Q: How can a small protein grip a patch of loops where aromatic rings sit among charges of both signs?

A: It has to cover the rings while offering the charges suitable partners. Here the patch belongs to a leucine-rich repeat domain-containing protein from Anaerobutyricum hallii. All structures and binding effects discussed are computed predictions, not measurements.

Q: The target sequence is: MDNDVEENISSNLQCWEIDRTTVTQLVVPEGVTKIGSHAFWGCQKLKSLTIPEGVESIGDGAFDDCRCLTSLNIGKGVDSIGNGAFSFCTSLKSLVIPEGVESIGFSAFYNCNKLTSLIIPKSVTAIGHEAFLYCPKKCDIQIAKTKMQVLTMGFYPWGIKNGAVIHCIDGDLIVGKLAVNRTEQF

The starting helical minibinder is: MTKEEKAKAYYEKVFPGEPQKAQFLKMRWVMIAGSKSLTLEEKKERLREDLRGVEGAEEFIEETLNA

Predicted starting complex, target first:
Amino acid sequence: MDNDVEENISSNLQCWEIDRTTVTQLVVPEGVTKIGSHAFWGCQKLKSLTIPEGVESIGDGAFDDCRCLTSLNIGKGVDSIGNGAFSFCTSLKSLVIPEGVESIGFSAFYNCNKLTSLIIPKSVTAIGHEAFLYCPKKCDIQIAKTKMQVLTMGFYPWGIKNGAVIHCIDGDLIVGKLAVNRTEQF
Amino acid sequence: MTKEEKAKAYYEKVFPGEPQKAQFLKMRWVMIAGSKSLTLEEKKERLREDLRGVEGAEEFIEETLNA
Repeated sequence: MDNDVEENISSNLQCWEIDRTTVTQLVVPEGVTKIGSHAFWGCQKLKSLTIPEGVESIGDGAFDDCRCLTSLNIGKGVDSIGNGAFSFCTSLKSLVIPEGVESIGFSAFYNCNKLTSLIIPKSVTAIGHEAFLYCPKKCDIQIAKTKMQVLTMGFYPWGIKNGAVIHCIDGDLIVGKLAVNRTEQF
Repeated sequence: MTKEEKAKAYYEKVFPGEPQKAQFLKMRWVMIAGSKSLTLEEKKERLREDLRGVEGAEEFIEETLNA
């Protein structure tokens, strides 16, 4: 039995997922350490997702196109969120990245276009290109880093719109206004 | 060419110099086109969202999704 790319996790979970068109709540089973690429792509009625503390990685596109997802709990054991893992989660309003996550992939939250609250902890050291592209400009963005740390991270501003405000631990950073700010000297 | 080969060529053509974006969106095409849970119109709408403002998008969508 070979699913295209994610057989070790997808195969186990597919035995329990009867139908992508009807599932409304998913608690990833105990013992799963890796959620495979595209494992739950397009679970269109999924409203609630719990990823327990034993999961270490969330694969590329794992929850892409989960358009009804509103309740997302990412367990504290997760250290990486893959490329496009939550792209087009268009009902997600609030996102707390738990402490312990080190990397957020390319386009991981692409087009989460109703997101109004985003919390990024100190442990995150890598955020991919366009990770938050098409997230709303008025999203309340808090990041547990200094402005200098944010400005020096690769791929900043990760698709966050010009004029958006990022609340850093040492004050607010306005995306796209760095060229005229004398406090940006390194 | 197969439909997947046509898709790969299209995404590389319309996103030149952006190989990660081309690969990301091409993989979305694979998942969308192969979905058993989306209607044909839902598939087309997803691809239109992915390809907003991209030249030749409607022709590509029609060519690769219609049997």

Each variant is compared with the parent sequence, the best design so far. What does L25F do in the binder's second helix?

A: It is expected to hurt badly. Leu25 has no steady target contact, and with phenylalanine the binder cannot be placed reliably. The contacts offer no explanation.

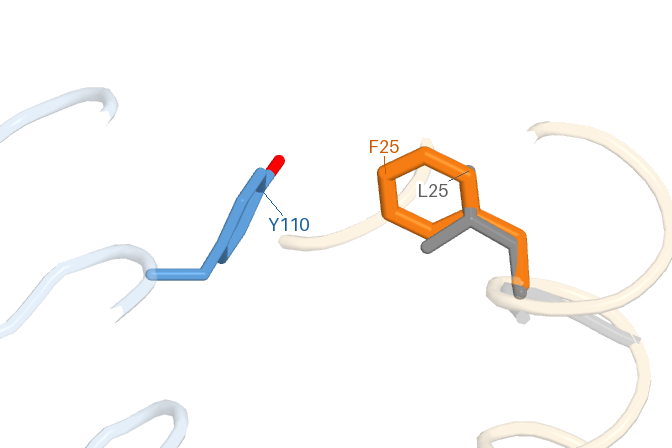
L25F overlaid on the parent pose near target Tyr110, with the old side chain gray, the new one orange and target residues blue. Dashes in these pictures mark polar contacts in a single prediction; the description keeps to bonds found in a majority of the models.

Q: And E18N, in a loop?

A: The predicted effect is strongly negative. Binder Glu18 lies near target Glu130, so removing its charge might ease repulsion, yet the variant has no dependable pose. Why is unclear.

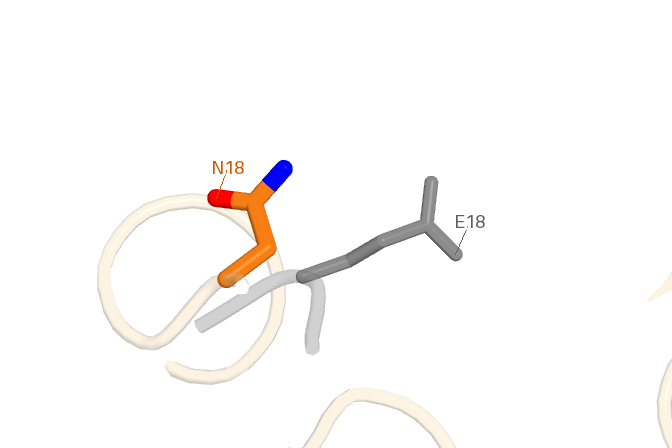
E18N, with no target residue close enough to draw.

Q: What about L38S, in another loop?

A: It is expected to hurt. Binder Leu38 grazes target Trp41 and Gln44, while serine only brushes Gln44. Binder Glu49 gains a backbone hydrogen bond to target Tyr110, but binder Ile32 leaves Trp41 and binder Arg46 loses its hydrogen bond to Gln44. A small polar group may support this edge poorly.

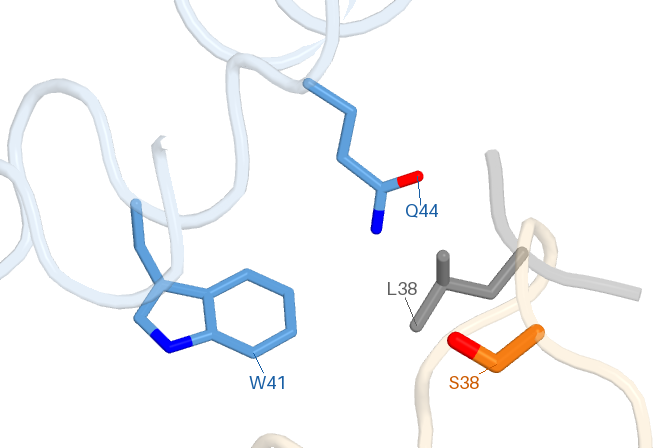
L38S beside target Trp41 and Gln44.

Q: How does E49L fare in the third helix?

A: Its predicted effect is negative. Binder Glu49 forms a salt bridge with target Arg67 and rests against target Phe88. Leucine keeps the ring contact and adds a backbone hydrogen bond to target Tyr110, but the bridge goes, as does binder Arg46's packing against Arg67. The charge pair probably matters.

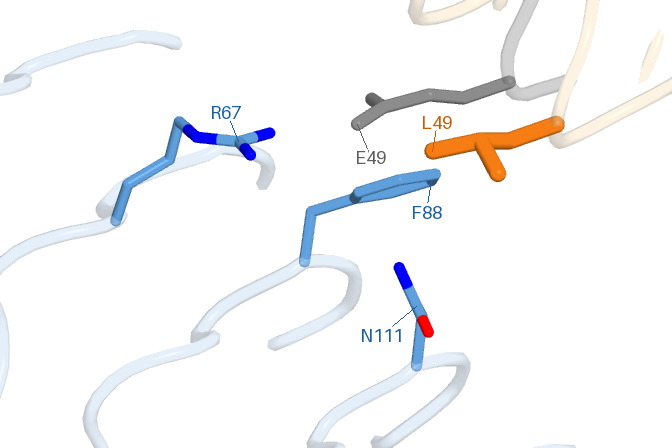
E49L with target Arg67, Phe88 and Asn111.

Q: What happens with L38F?

A: Predicted binding is about the same. Phenylalanine settles against target Trp41 and Gln44, which leucine only skims. Taken with the serine result, this suggests that hydrophobic bulk suits the position, but leucine supplies enough. Leu38 stays.

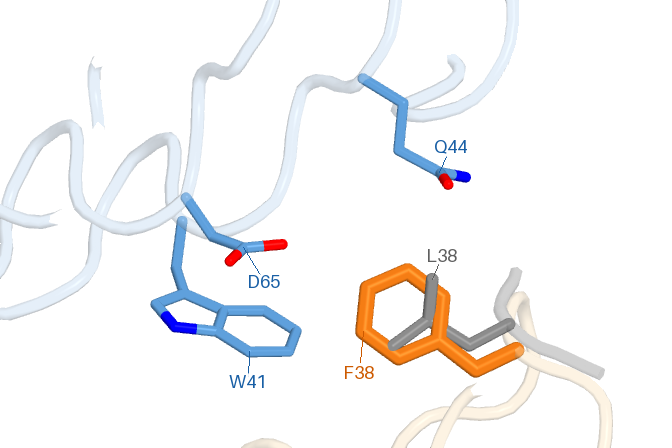
L38F with target Trp41, Gln44 and Asp65.

Q: And K21L, in the second helix?

A: No real change is expected. Binder Lys21 lies against target Phe106 and pairs with target Glu130. Leucine retains only the ring contact, while binder Phe24 gains contacts with target Ser87 and Tyr110. Extra packing may offset the lost salt bridge. The parent keeps Lys21.

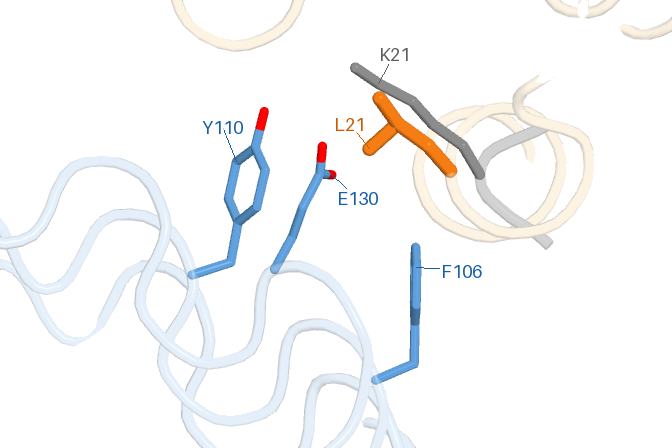
K21L with target Phe106, Tyr110 and Glu130.

Q: What does F24I do, a turn further along?

A: This substitution is expected to hurt. Binder Phe24 covers target Gly84, Phe106 and Ser107. Isoleucine keeps Ser107 and touches target Tyr110, but loses the other two. A flat ring probably fits over glycine, which has no side chain, better than a short branched group does.

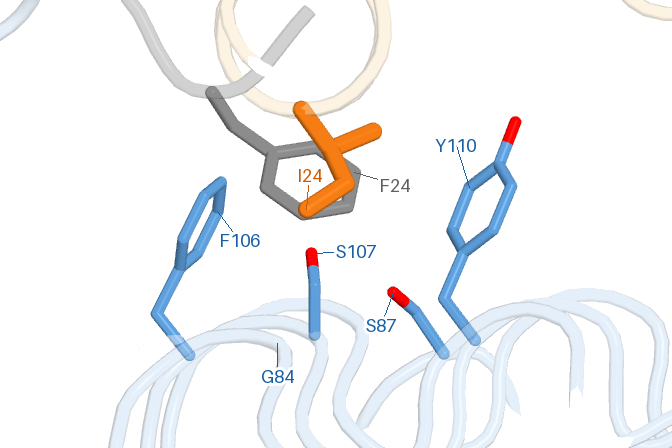
F24I among target Gly84, Ser87, Phe106, Ser107 and Tyr110.

Q: What about R52K, in the loop after the third helix?

A: The predicted effect is negative and large. Binder Arg52 leans on target Tyr134, whereas the lysine variant finds no reliable placement. Both are positive, so arginine's reach or flat guanidinium group may be what suits the ring.

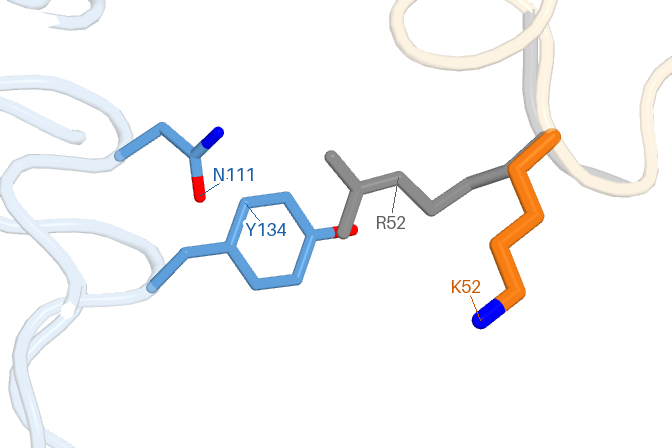
R52K overlaid on the parent pose near target Asn111 and Tyr134.

Q: And R46K, in the third helix?

A: It is expected to hurt. Binder Arg46 forms a salt bridge with target Asp65, hydrogen-bonds to target Gln44 and packs against target Arg67 despite their like charges. Lysine keeps the bridge and the nearby like charge, but loses the hydrogen bond and packing, and the binder shifts. Arginine's broader tip seems better able to serve several partners.

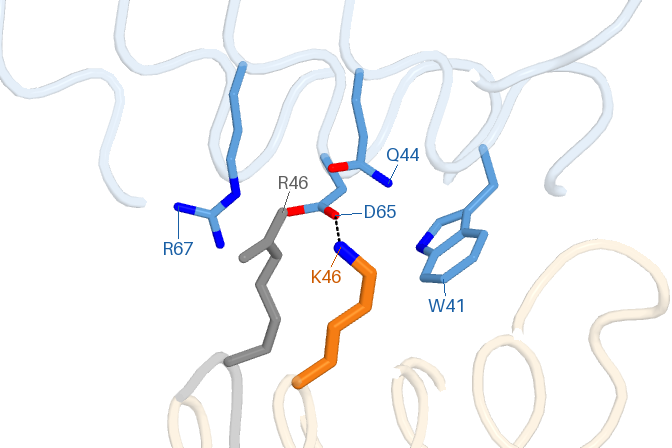
R46K with target Trp41, Gln44, Asp65 and Arg67.

Q: How does M27E fare in the second helix?

A: The predicted effect is positive, and this variant becomes the parent sequence. Methionine and glutamate both make only glancing contact with target His38. An acid might suit the neighboring histidine or the solvent, but the contacts do not explain the gain.

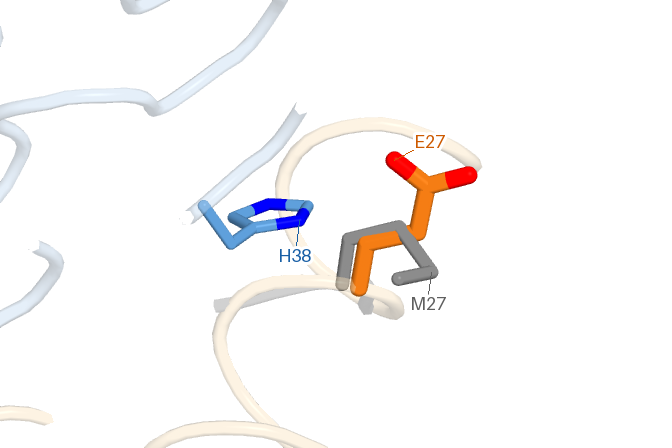
M27E near target His38.

Q: What does L25F do in this parent?

A: Now it is expected to help, and it is carried forward. Binder Phe25 meets target Tyr110, where leucine has no steady partner, plausibly adding favorable ring packing. The same substitution fares very poorly without Glu27, so its predicted value depends on the background, for reasons the contacts leave open.

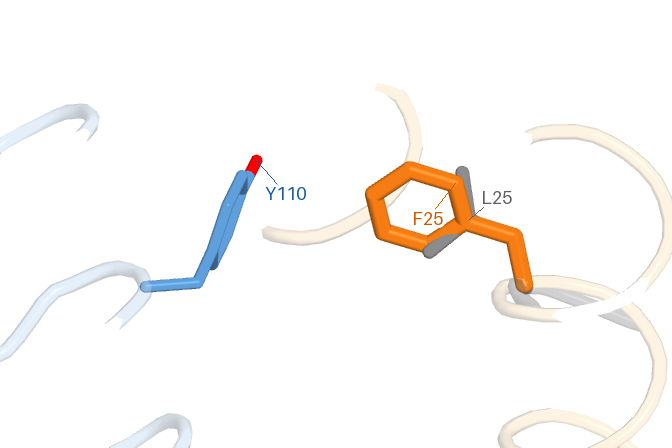
L25F beside target Tyr110.

Q: What about R28A, R46E and R52A together?

A: They are expected to hurt severely. In the parent, binder Arg28, on the second helix, pairs with target Asp64 and lies against target Phe88. The variant removes that arginine and the one on target Tyr134, puts an acid near target Asp65, and has no trustworthy pose. Lost pairing, lost packing and repulsion could all contribute.

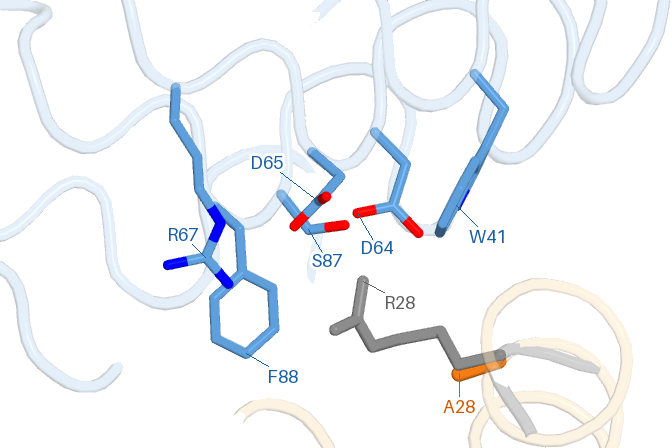
R28A overlaid on the parent pose near target Trp41, Asp64, Asp65, Arg67, Ser87 and Phe88.

Q: And E49K?

A: A large negative effect is predicted. Lysine still touches target Phe88 and makes a backbone hydrogen bond to target Tyr110, but cannot pair with target Arg67. The binder shifts: its Phe24 and Glu27 gain contacts with target Asn83 and His38, respectively, while its Phe25 leaves Tyr110. Together with the leucine result, this points to a preference for an acid facing Arg67.

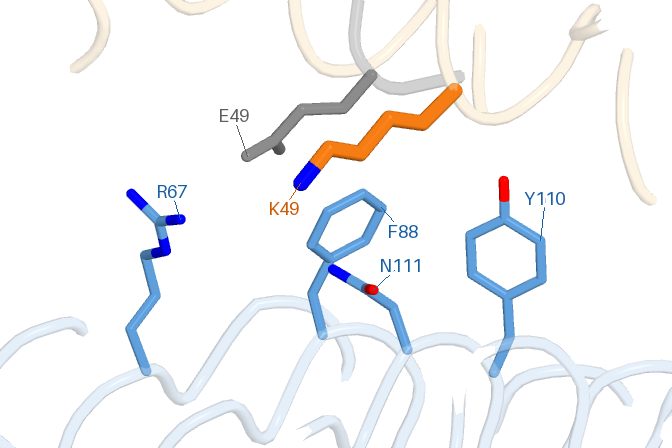
E49K with target Arg67, Phe88, Tyr110 and Asn111.

Q: What comes of combining E18N with L40K in the third helix and A57P in the fourth?

A: The combination is expected to help and becomes the parent sequence. None of these positions holds a steady target contact before or after, but binder Arg52 gains a hydrogen bond to target Asn111. The benefit may be indirect, and no single substitution can be credited. E18N alone fares badly in the starting sequence.

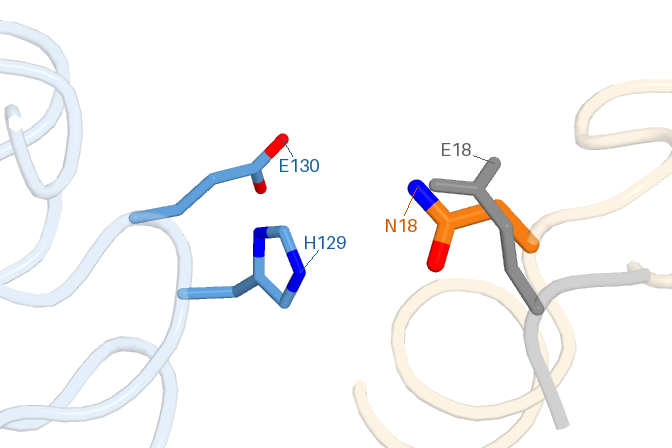
E18N near target His129 and Glu130.

Q: How about F25L, R28V and D50E?

A: Their predicted effect is sharply negative. The variant, which cannot be placed with confidence, gives up the ring facing target Tyr110 and the arginine that engages target Asp64 and Phe88. Binder Asp50, in the third helix, only grazes Phe88 in the parent. The first two losses are plausible causes, but the effects cannot be separated.

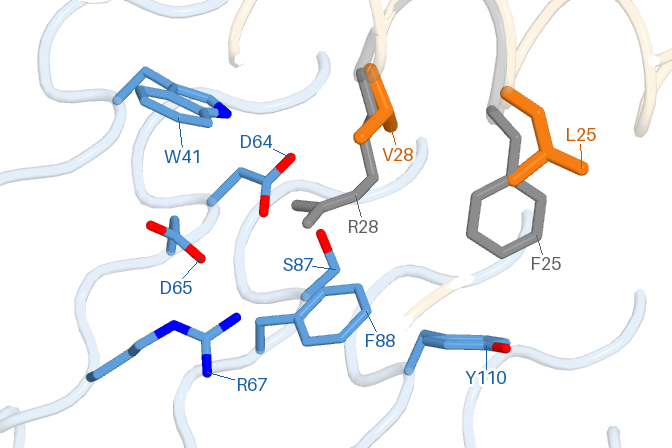
R28V and F25L overlaid on the parent pose near target Trp41, Asp64, Asp65, Arg67, Ser87, Phe88 and Tyr110.

Q: And R46Y, E49F and R52W?

A: This set is expected to hurt greatly. Rings replace the binder's charged partners for target Asp65 and Arg67, along with the arginine touching target Asn111 and Tyr134, and no convincing pose emerges. Aromatic bulk apparently cannot stand in for this polar network, though each substitution's share is unknown.

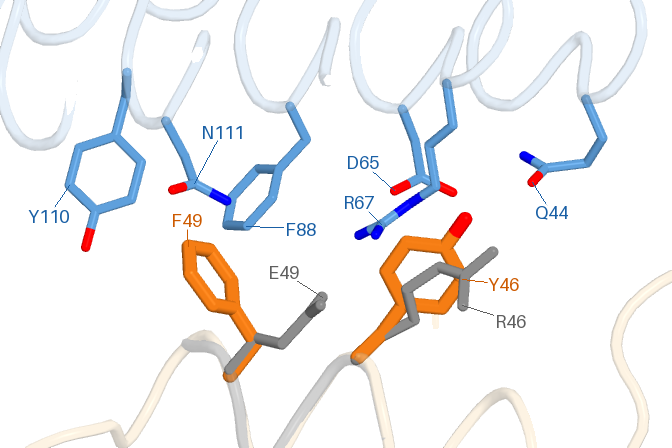
E49F and R46Y overlaid on the parent pose near target Gln44, Asp65, Arg67, Phe88, Tyr110 and Asn111.

Q: What does M31E do in the second helix?

A: The predicted effect is strongly negative. Binder Met31 nestles against target His38 and Trp41, while glutamate leaves the binding pose unresolved. Burying a carboxylate against these rings would probably cost it water without supplying a firm countercharge.

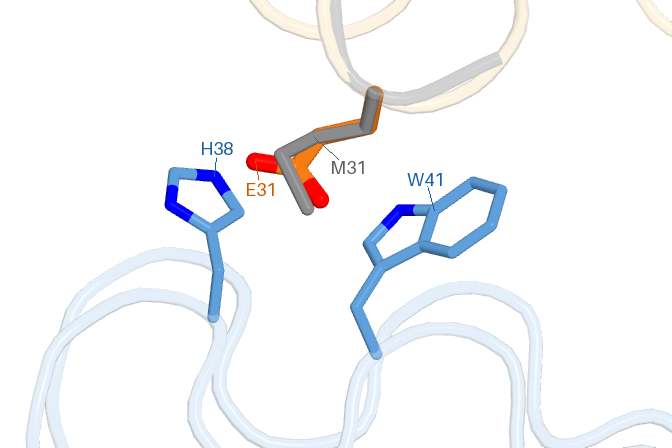
M31E overlaid on the parent pose near target His38 and Trp41.

Q: What about I32F, R46H and R52Y?

A: Together they are expected to hurt a great deal, and no reliable complex is predicted. Phenylalanine might crowd target Trp41, where binder Ile32 sits. Histidine is shorter than arginine and mostly neutral, making it a doubtful partner for target Asp65, and tyrosine may not reproduce arginine's contacts with target Asn111 and Tyr134. Any of these could contribute.

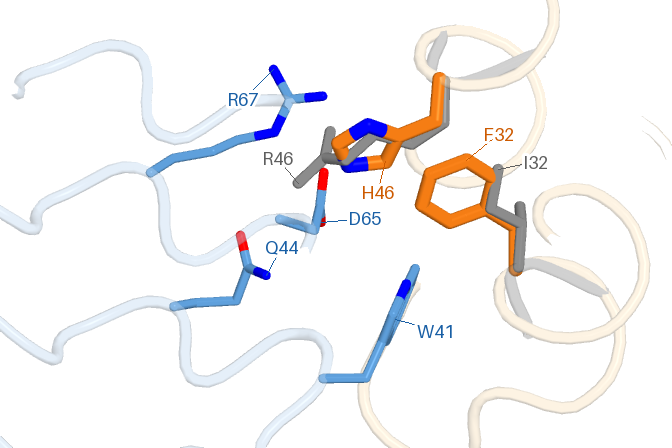
R46H and I32F overlaid on the parent pose near target Trp41, Gln44, Asp65 and Arg67.

Q: Which design is best overall?

A: The one carrying E18N, L25F, M27E, L40K and A57P. It is predicted to bind far better than the starting design, with a confidently modelled interface.

Its sequence is: MTKEEKAKAYYEKVFPGNPQKAQFFKERWVMIAGSKSLTKEEKKERLREDLRGVEGPEEFIEETLNA

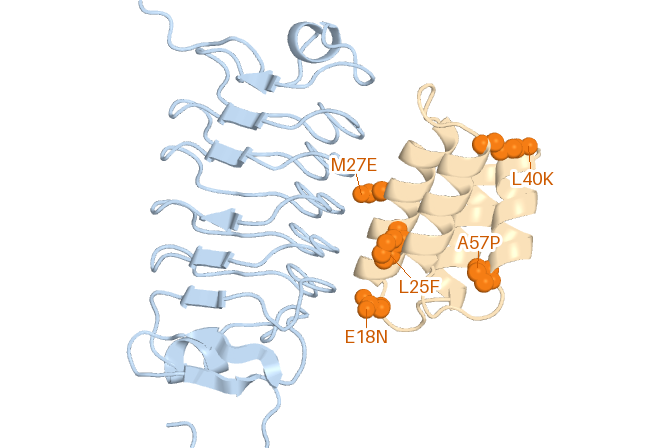
The final complex, with the target pale blue, the binder pale orange and side chains that differ from the start as orange spheres.

Q: So what does this target want from a binder?

A: The predictions favor a hydrophobic face on the second helix: Phe24 over target Gly84, Phe106 and Ser107, Met31 and Ile32 against target Trp41, and, with Glu27 present, Phe25 on target Tyr110. Binder position 38 accepts leucine or phenylalanine, and position 21 lysine or leucine.

They also favor matched polar partners: binder Arg46 for target Asp65 and Gln44, Glu49 for target Arg67, and Arg52 for target Tyr134 and Asn111. Binder Arg28 pairs with target Asp64, although it is never changed alone. The predictions argue against lysine in place of Arg46 or Arg52, loss of the acid at 49, isoleucine at 24, an acid at 31 and serine at 38.